Reading a computed interface, one step at a time

Target, a carboxymuconolactone decarboxylase family protein from bacteria: MTPAAPGRPDQPLQVGGGRTSIGDVAPKLAELTDDVLFADVWNREGLAARDRSLITVAALVAGGDAQQLRFHLGRAVENGVEPSELIEAITHLAFYTGWPKAMTAIGVAREVLADDER
Starting binder, an 82-residue helical minibinder: GPFEFYDYLMAGPQDARVALRVIAKFFSPEEIEEFVREMKRRASREEIENVARRVEEFKDKFSEKLRRRLEYLLRLLREALA

The binder meets three neighboring patches of the target. The first runs from Gly16 to Ser21, a glycine-rich stretch with small polar residues, and has the aromatic Phe38 nearby. The second is a helix carrying Gln67, Gln68, Arg70, Phe71, His72, Arg75 and Glu78, which mixes aromatic surface with both charges. The third is the tail end, from Glu111 to Asp116, with exposed backbone and acidic side chains.

In the starting design, binder helix 1 covers the first patch and reaches the second, mainly through Tyr6, Asp7 and Tyr8. Helix 2 lies along the second patch and extends to the third, using Val18, Ala19, Arg21, Lys25 and Phe26. A few residues farther along the chain add contacts at the edges.

Nothing here has been measured: the structures come from a prediction model, and each effect on binding is a computed judgment of how that model scores the interface. Each step changes the template, meaning the best design so far, and a variant replaces it only if it ranks better.

Step 1. What do Glu4Gln, Asp15Pro and Arg17Tyr do together? Result: predicted binding is far weaker, and the template stays as it was. In the template, Glu4 packs against the target's Gln67, Asp15 forms a salt bridge with Arg75 while touching Phe71, and Arg17 pairs with Glu78. The model finds no reliable placement for the variant, so its new contacts can't be read. Giving up two charge pairs at once may contribute, but the three mutations can't be separated.

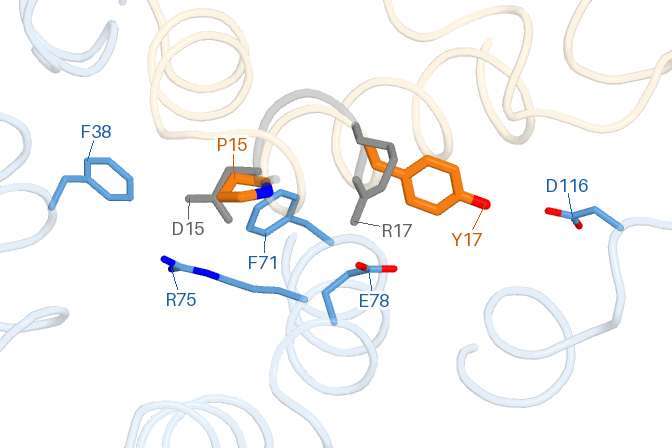
Asp15Pro and Arg17Tyr near the target's Phe71, Arg75 and Glu78, with the variant laid onto the earlier pose; old side chains are gray, new ones orange and target residues blue. In every panel, a dashed line is a polar contact in that particular model; only those that persist from model to model count as bonds in the text.

Step 2. How does the template respond to Phe26Leu, Glu47Asp and Phe62Met? Result: the variant ranks worse, so the template is kept. Phe26, on helix 2, lies over the target's Arg70, Glu111 and Val112; Leu26 keeps the first two but loses Val112. Asp47 hardly reaches Thr20, where Glu47 had a hydrogen bond, and residue 62 has no steady contact either way. Arg21 also loses its hydrogen bonds to the backbone of Val112 and Ala114. A plausible reason is that the shorter side chains at 26 and 47 cover less of the target.

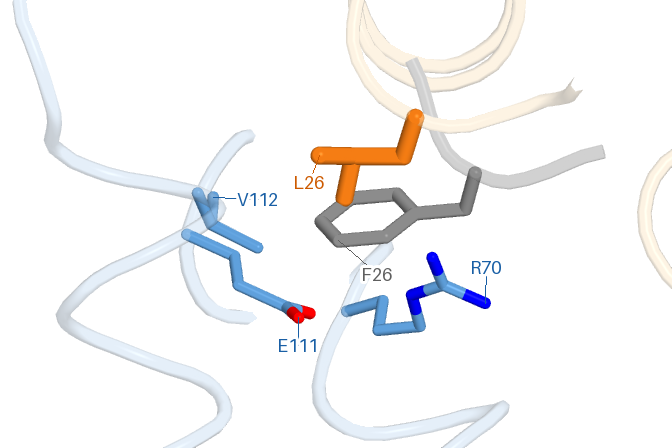
Phe26Leu beside the target's Arg70, Glu111 and Val112.

Step 3. What follows from Ala11Leu, Arg21Tyr and Phe26Asp? Result: predicted binding drops by a large margin, and the template is unchanged. Ala11 has only a marginal contact with the target's Gln14. Arg21 does much more, with hydrogen bonds to the backbone of Val112 and Ala114 and a salt bridge to Asp116, while Phe26 packs nearby. No dependable pose emerges for the variant. Charge offers a likely reason: Tyr21 removes a positive charge facing Asp116, and Asp26 puts a negative one near Glu111.

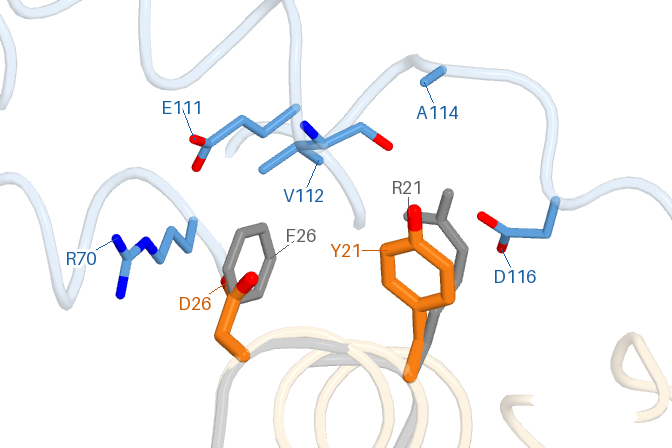
Arg21Tyr and Phe26Asp near the target's Arg70, Glu111, Val112, Ala114 and Asp116, with the variant laid onto the earlier pose.

Step 4. What is the effect of Arg17Lys with Ala19Arg? Result: the pair ranks far worse, and the template carries on unaltered. Arg17 forms a salt bridge with the target's Glu78, and Ala19 sits against Phe71. The variant has no trustworthy pose. Lys17 keeps the positive charge, so the more likely problem is Arg19, a long charged side chain where a small nonpolar one had met an aromatic ring. That remains an inference, since the two were tried together.

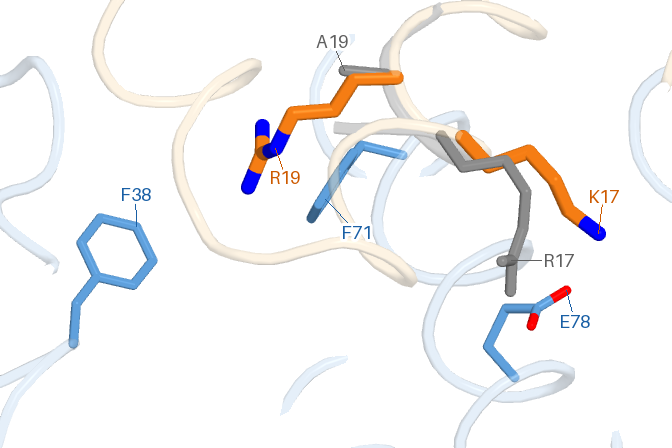
Arg17Lys and Ala19Arg near the target's Phe38, Phe71 and Glu78, with the variant laid onto the earlier pose.

Step 5. How do Val18Ala, Phe26Trp and Leu66Ser fare as a set? Result: predicted binding is much weaker, leaving the template in place. Val18 packs among the target's Phe71, Gly74, Arg75 and Glu78; Phe26 covers Arg70, Glu111 and Val112; Leu66 rests on Asp116. The model can't place the variant with confidence. Ala18 and Ser66 both offer less nonpolar surface, which may matter, while Trp26 is bulkier than Phe26. Which change costs most is unknown.

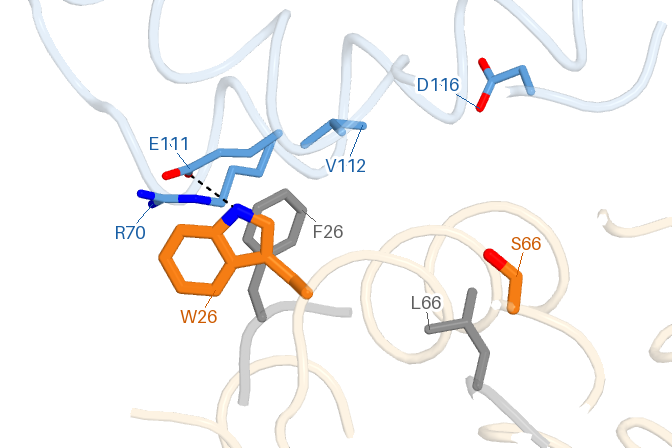
Phe26Trp and Leu66Ser near the target's Arg70, Glu111, Val112 and Asp116.

Step 6. What do Glu4Gln, Asp7Pro and Ser63Thr bring? Result: predicted binding is far stronger, and this variant becomes the template. Gln4 still packs on the target's Gln67 and adds a hydrogen bond to Gln68. Asp7 had hydrogen bonds to Ser21 and to the backbone of Gly18; Pro7 gives those up and instead packs against Gly17, Gly18, Ser21 and Phe38. Thr63 keeps touching Asp116 and gains a backbone-to-backbone hydrogen bond with it. Nonpolar Pro7 plausibly suits Phe38 better than a charged Asp does, but the gain belongs to all three mutations.

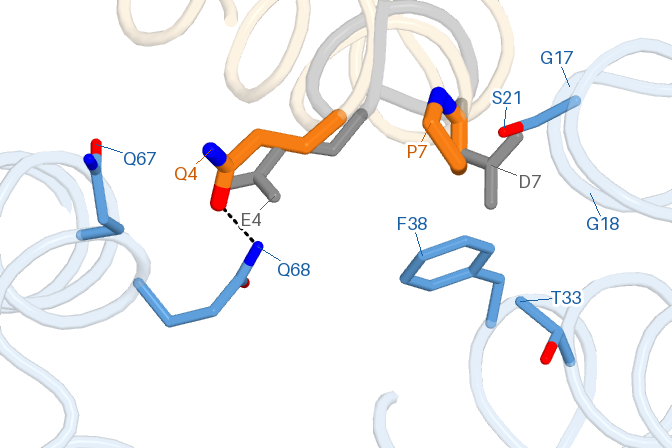
Glu4Gln and Asp7Pro near the target's Gly17, Gly18, Ser21, Phe38, Gln67 and Gln68.

Step 7. Starting from the new template, what do Pro7Ile, Val18Ala and Thr63Ser do? Result: the variant ranks far worse and is dropped. Ile7 touches the same four target residues as Pro7, and Ala18 the same three as Val18: Phe71, Gly74 and Arg75. Ser63 shifts from Asp116 to Glu117. The clearest loss is at Tyr8, which no longer packs on Gln68 or His72 and loses its hydrogen bond to His72. The smaller Ala18 may also fill its place less well, though a list of contacts doesn't show that directly.

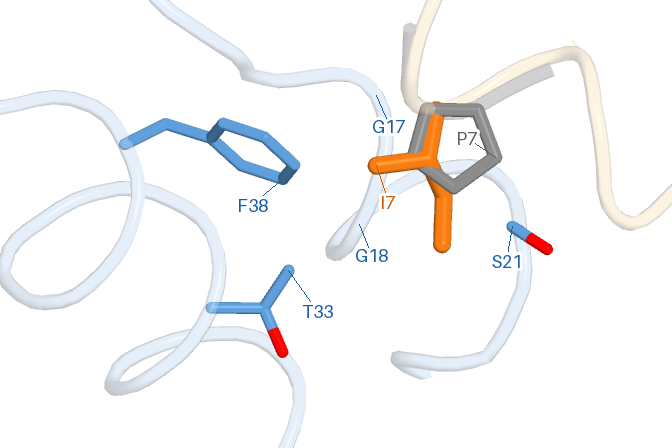
Pro7Ile near the target's Gly17, Gly18, Ser21, Thr33 and Phe38.

Step 8. What if Pro7Ile and Thr63Ser are joined by Phe26Gln? Result: a large fall in predicted binding, so the template holds. This time no reliable pose is found. Phe26 was packed over the target's Arg70, Glu111 and Val112, and Gln26 replaces that aromatic ring with a polar side chain, a likely handicap beside Val112. The shared mutations at 7 and 63 keep the blame from resting on Gln26 alone.

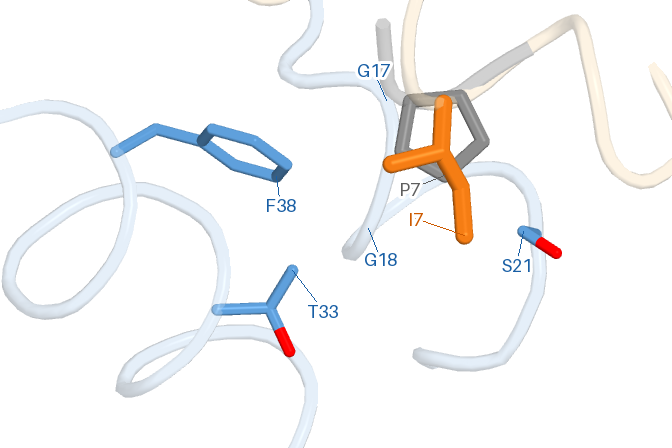
Pro7Ile near the target's Gly17, Gly18, Ser21, Thr33 and Phe38.

Step 9. How do Asp15Leu and Arg42Ala change the picture? Result: predicted binding is far weaker, and neither mutation is kept. Leu15 still packs on the target's Phe71 and Arg75 but can't form the salt bridge Asp15 made with Arg75. Ala42 touches Thr20 and loses Arg42's salt bridge with Asp24. Tyr8 also comes away from His72. Losing the positive charge opposite Asp24 is a plausible part of the cost, though the two sites weren't tested apart.

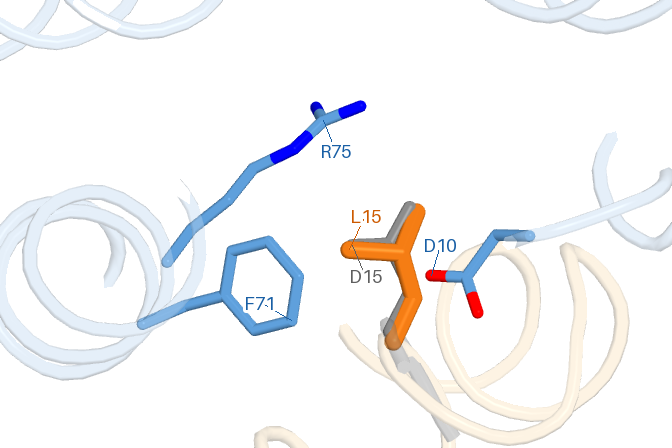
Asp15Leu near the target's Asp10, Phe71 and Arg75.

Step 10. What happens with Pro7Ser and Val18Ala? Result: the pair ranks far below the template, which stays. Ser7 touches only the target's Gly17, where Pro7 also reached Gly18, Ser21 and Phe38. Ala18 keeps Phe71 and Arg75 but loses Gly74. Gln4 and Tyr8 each lose a packing contact too, with Gln67 and His72. Both new side chains are small, and the likely reason is that they leave more of the target uncovered.

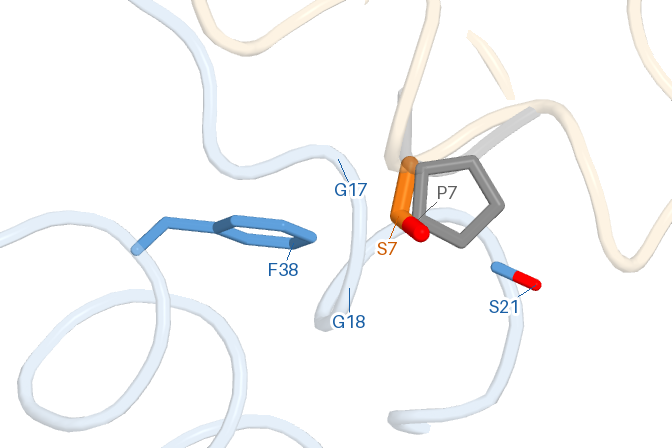
Pro7Ser near the target's Gly17, Gly18, Ser21 and Phe38.

Step 11. What do Pro7Ile and Gln14Asn do as a pair? Result: predicted binding is weaker, and the template is retained. Ile7 keeps all of Pro7's partners and adds the target's Thr33. Asn14 comes off badly by comparison: Gln14 packed on Glu78 and had a hydrogen bond to its backbone, while Asn14 has only a marginal contact. Its shorter side chain probably falls short, though Ile7 may carry a cost the contacts don't reveal.

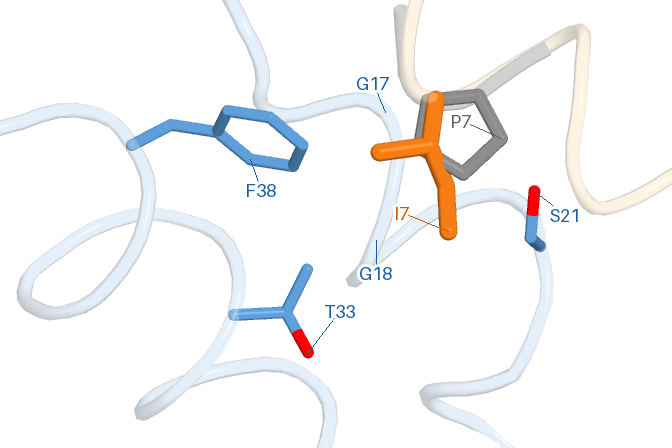
Pro7Ile near the target's Gly17, Gly18, Ser21, Thr33 and Phe38.

Step 12. How does the design take Pro7Tyr, Tyr8Lys and Ala19Lys? Result: it ranks far worse, so the template is untouched. Tyr8 is a hub of helix 1, packing on the target's Phe38, Gln68, Phe71 and His72, with hydrogen bonds to Gln68 and His72. Ala19 also meets Phe71. The variant has no dependable pose. Lys8 and Lys19 put positive charge where an aromatic and a small nonpolar side chain had faced aromatic surface, a probable reason for the fall.

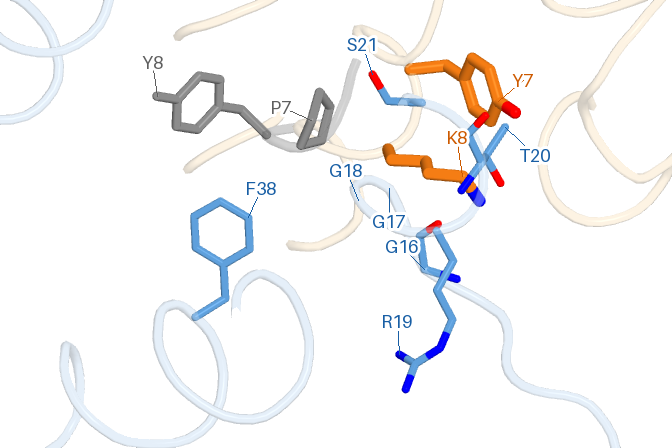
Pro7Tyr and Tyr8Lys near the target's Gly17, Gly18, Ser21 and Phe38, with the variant laid onto the earlier pose.

Step 13. What is the outcome of Ala43Gln with Glu47Leu? Result: predicted binding is weaker, and the template survives. Glu47 packs on the target's Val15 and Thr20 and has a hydrogen bond to Thr20. Leu47 keeps only the packing on Thr20, since its side chain can't hydrogen bond. Gln43 finds no steady partner. Nearby, Arg42 loses its salt bridge with Asp24 and Pro7 loses Gly18 and Ser21, while Tyr6 gains a hydrogen bond to Thr20. The losses seem to outweigh that gain.

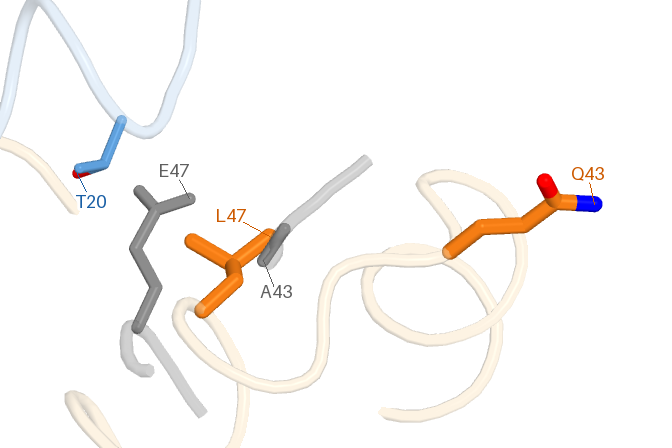
Ala43Gln and Glu47Leu near the target's Thr20, with the old binder laid onto the new pose.

Step 14. Do Phe3Met and Arg21Lys shift the ranking? Result: hardly at all; predicted binding is about the same, and the template is not replaced. Met3 packs on the target's Ser21 just as Phe3 did. Lys21 keeps the salt bridge with Asp116 and the hydrogen bond to the backbone of Val112, losing only the one to Ala114. Retaining the positive charge probably explains why so little changes.

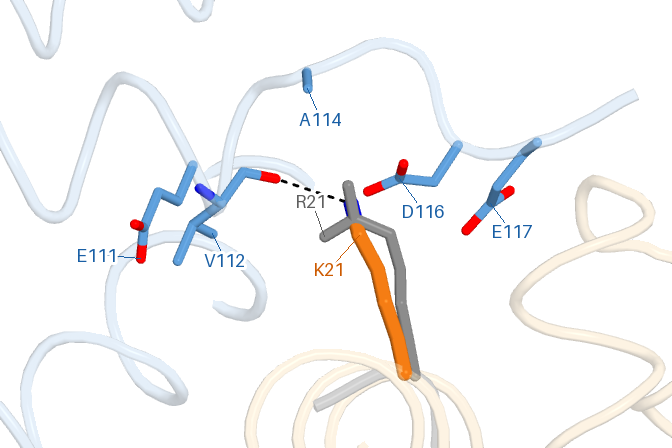
Arg21Lys near the target's Glu111, Val112, Ala114, Asp116 and Glu117.

Step 15. What do Asp15Pro and Arg17Tyr, both seen in step 1, do in the current template? Result: the variant ranks better and becomes the new template. Pro15 barely meets the target's Phe71 and Arg75, and the salt bridge with Arg75 is gone. Tyr17 packs on Glu78 in place of Arg17's salt bridges with Glu78 and Glu117. Gln14 gains a hydrogen bond to Arg75, and Thr63 now packs on Glu117. These contacts don't fully explain the gain. Step 1 also had Gln4, so what differs here is Pro7 and Thr63: the same mutations can score differently in a different background.

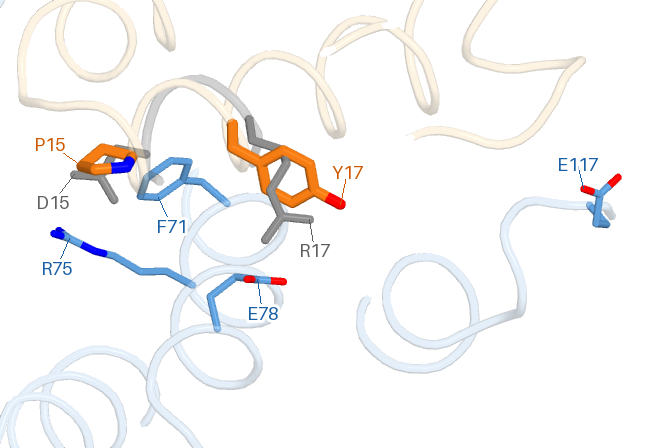
Asp15Pro and Arg17Tyr near the target's Phe71, Arg75, Glu78 and Glu117.

Step 16. What comes of Tyr8Arg, Arg21Tyr and Phe62Trp? Result: predicted binding is far weaker, and the template stands. Tyr8 loses its ring beside the target's Phe38 and Phe71, and Arg21 its positive charge opposite Asp116. Phe62 had only a slight contact with Asp116. No reliable pose is found, and the likely reason is that two well-used side chains are exchanged for ones of unsuitable character.

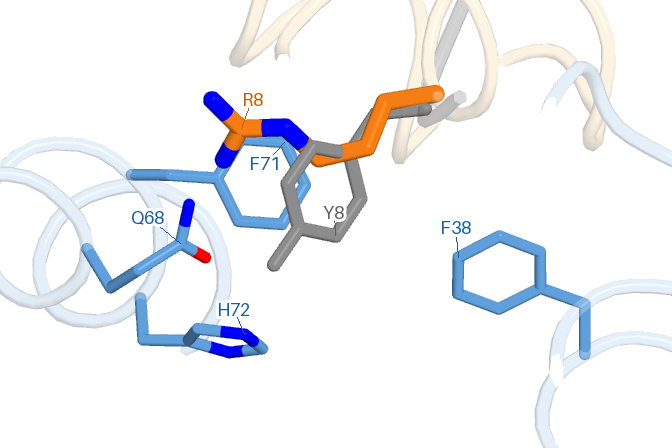
Tyr8Arg near the target's Phe38, Gln68, Phe71 and His72, with the variant laid onto the earlier pose.

Step 17. How do Val18Glu and Leu66Gln score? Result: the pair ranks far worse, and the template is kept. Val18 packs against the target's Phe71, Gly74, Arg75 and Glu78, and Leu66 against Asp116. Again the variant can't be placed with confidence. Glu18 brings a negative charge next to Phe71 and Glu78, which probably outweighs any attraction to Arg75, but Gln66 may share the blame.

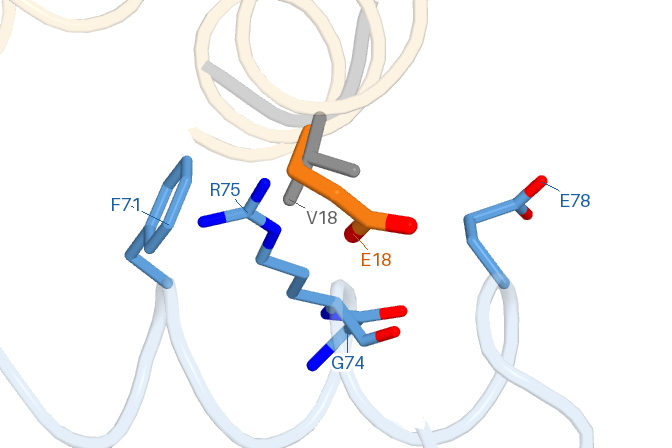
Val18Glu near the target's Phe71, Gly74, Arg75 and Glu78, with the variant laid onto the earlier pose.

Step 18. What do Pro15Ala and Phe62Ile do? Result: predicted binding is weaker, and the template is unchanged. Ala15 grazes the target's Phe71 and Arg75 just as Pro15 did. Ile62 loses Phe62's faint contact with Asp116. A hydrogen bond to the backbone of Val112 passes from Arg21 to Lys25. These small shifts don't explain the drop.

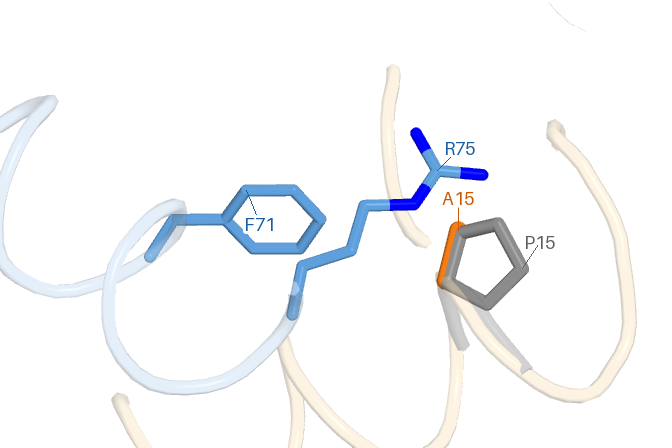
Pro15Ala near the target's Phe71 and Arg75.

The best design overall is therefore the template from step 15. It differs from the start by Glu4Gln, Asp7Pro, Asp15Pro, Arg17Tyr and Ser63Thr, and its predicted binding is far stronger than the starting design's.

Final binder: GPFQFYPYLMAGPQPAYVALRVIAKFFSPEEIEEFVREMKRRASREEIENVARRVEEFKDKFTEKLRRRLEYLLRLLREALA

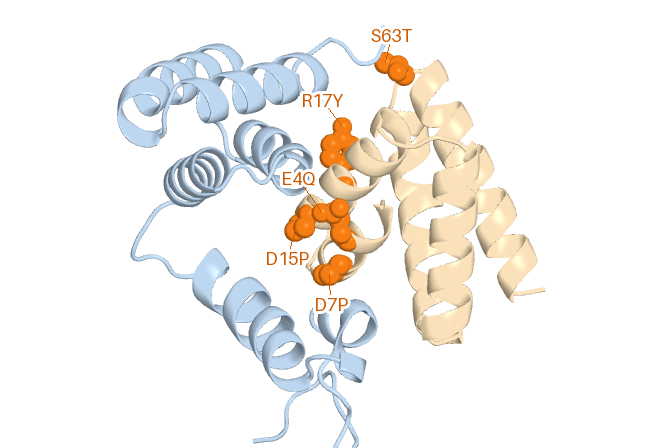
The whole final complex, with the target pale blue, the binder pale orange and the side chains that differ from the start as orange spheres.

What this target wants from a binder

The predictions favor a nonpolar and aromatic core with charges placed around it. Opposite the target's Phe38, Phe71 and His72, binder position 8 favors Tyr; Lys and Arg both came with large losses. Position 18 favors Val, as Ala and Glu each appeared only in much weaker variants. Position 19 favors a small Ala, with Arg and Lys best avoided. Position 26, over Arg70, Glu111 and Val112, favors Phe above Leu, Trp, Gln or Asp.

At position 7, beside Gly17, Gly18 and Phe38, Pro is the best choice seen, while Ile, Ser and Tyr all appeared in weaker variants. At the acidic tail, position 21 wants a positive charge facing Asp116: Lys does about as well as Arg, but Tyr came with large losses. Lys25 makes similar contacts there and was never varied. At the edges, Gln14, Arg42 and Glu47 appear worth keeping for their polar contacts. Positions 15 and 17 depend on the background, with Pro and Tyr helping only once Pro7 and Thr63 were present.

Every step combined mutations, so these preferences are patterns rather than isolated effects, and only an experiment can show whether any of these designs binds.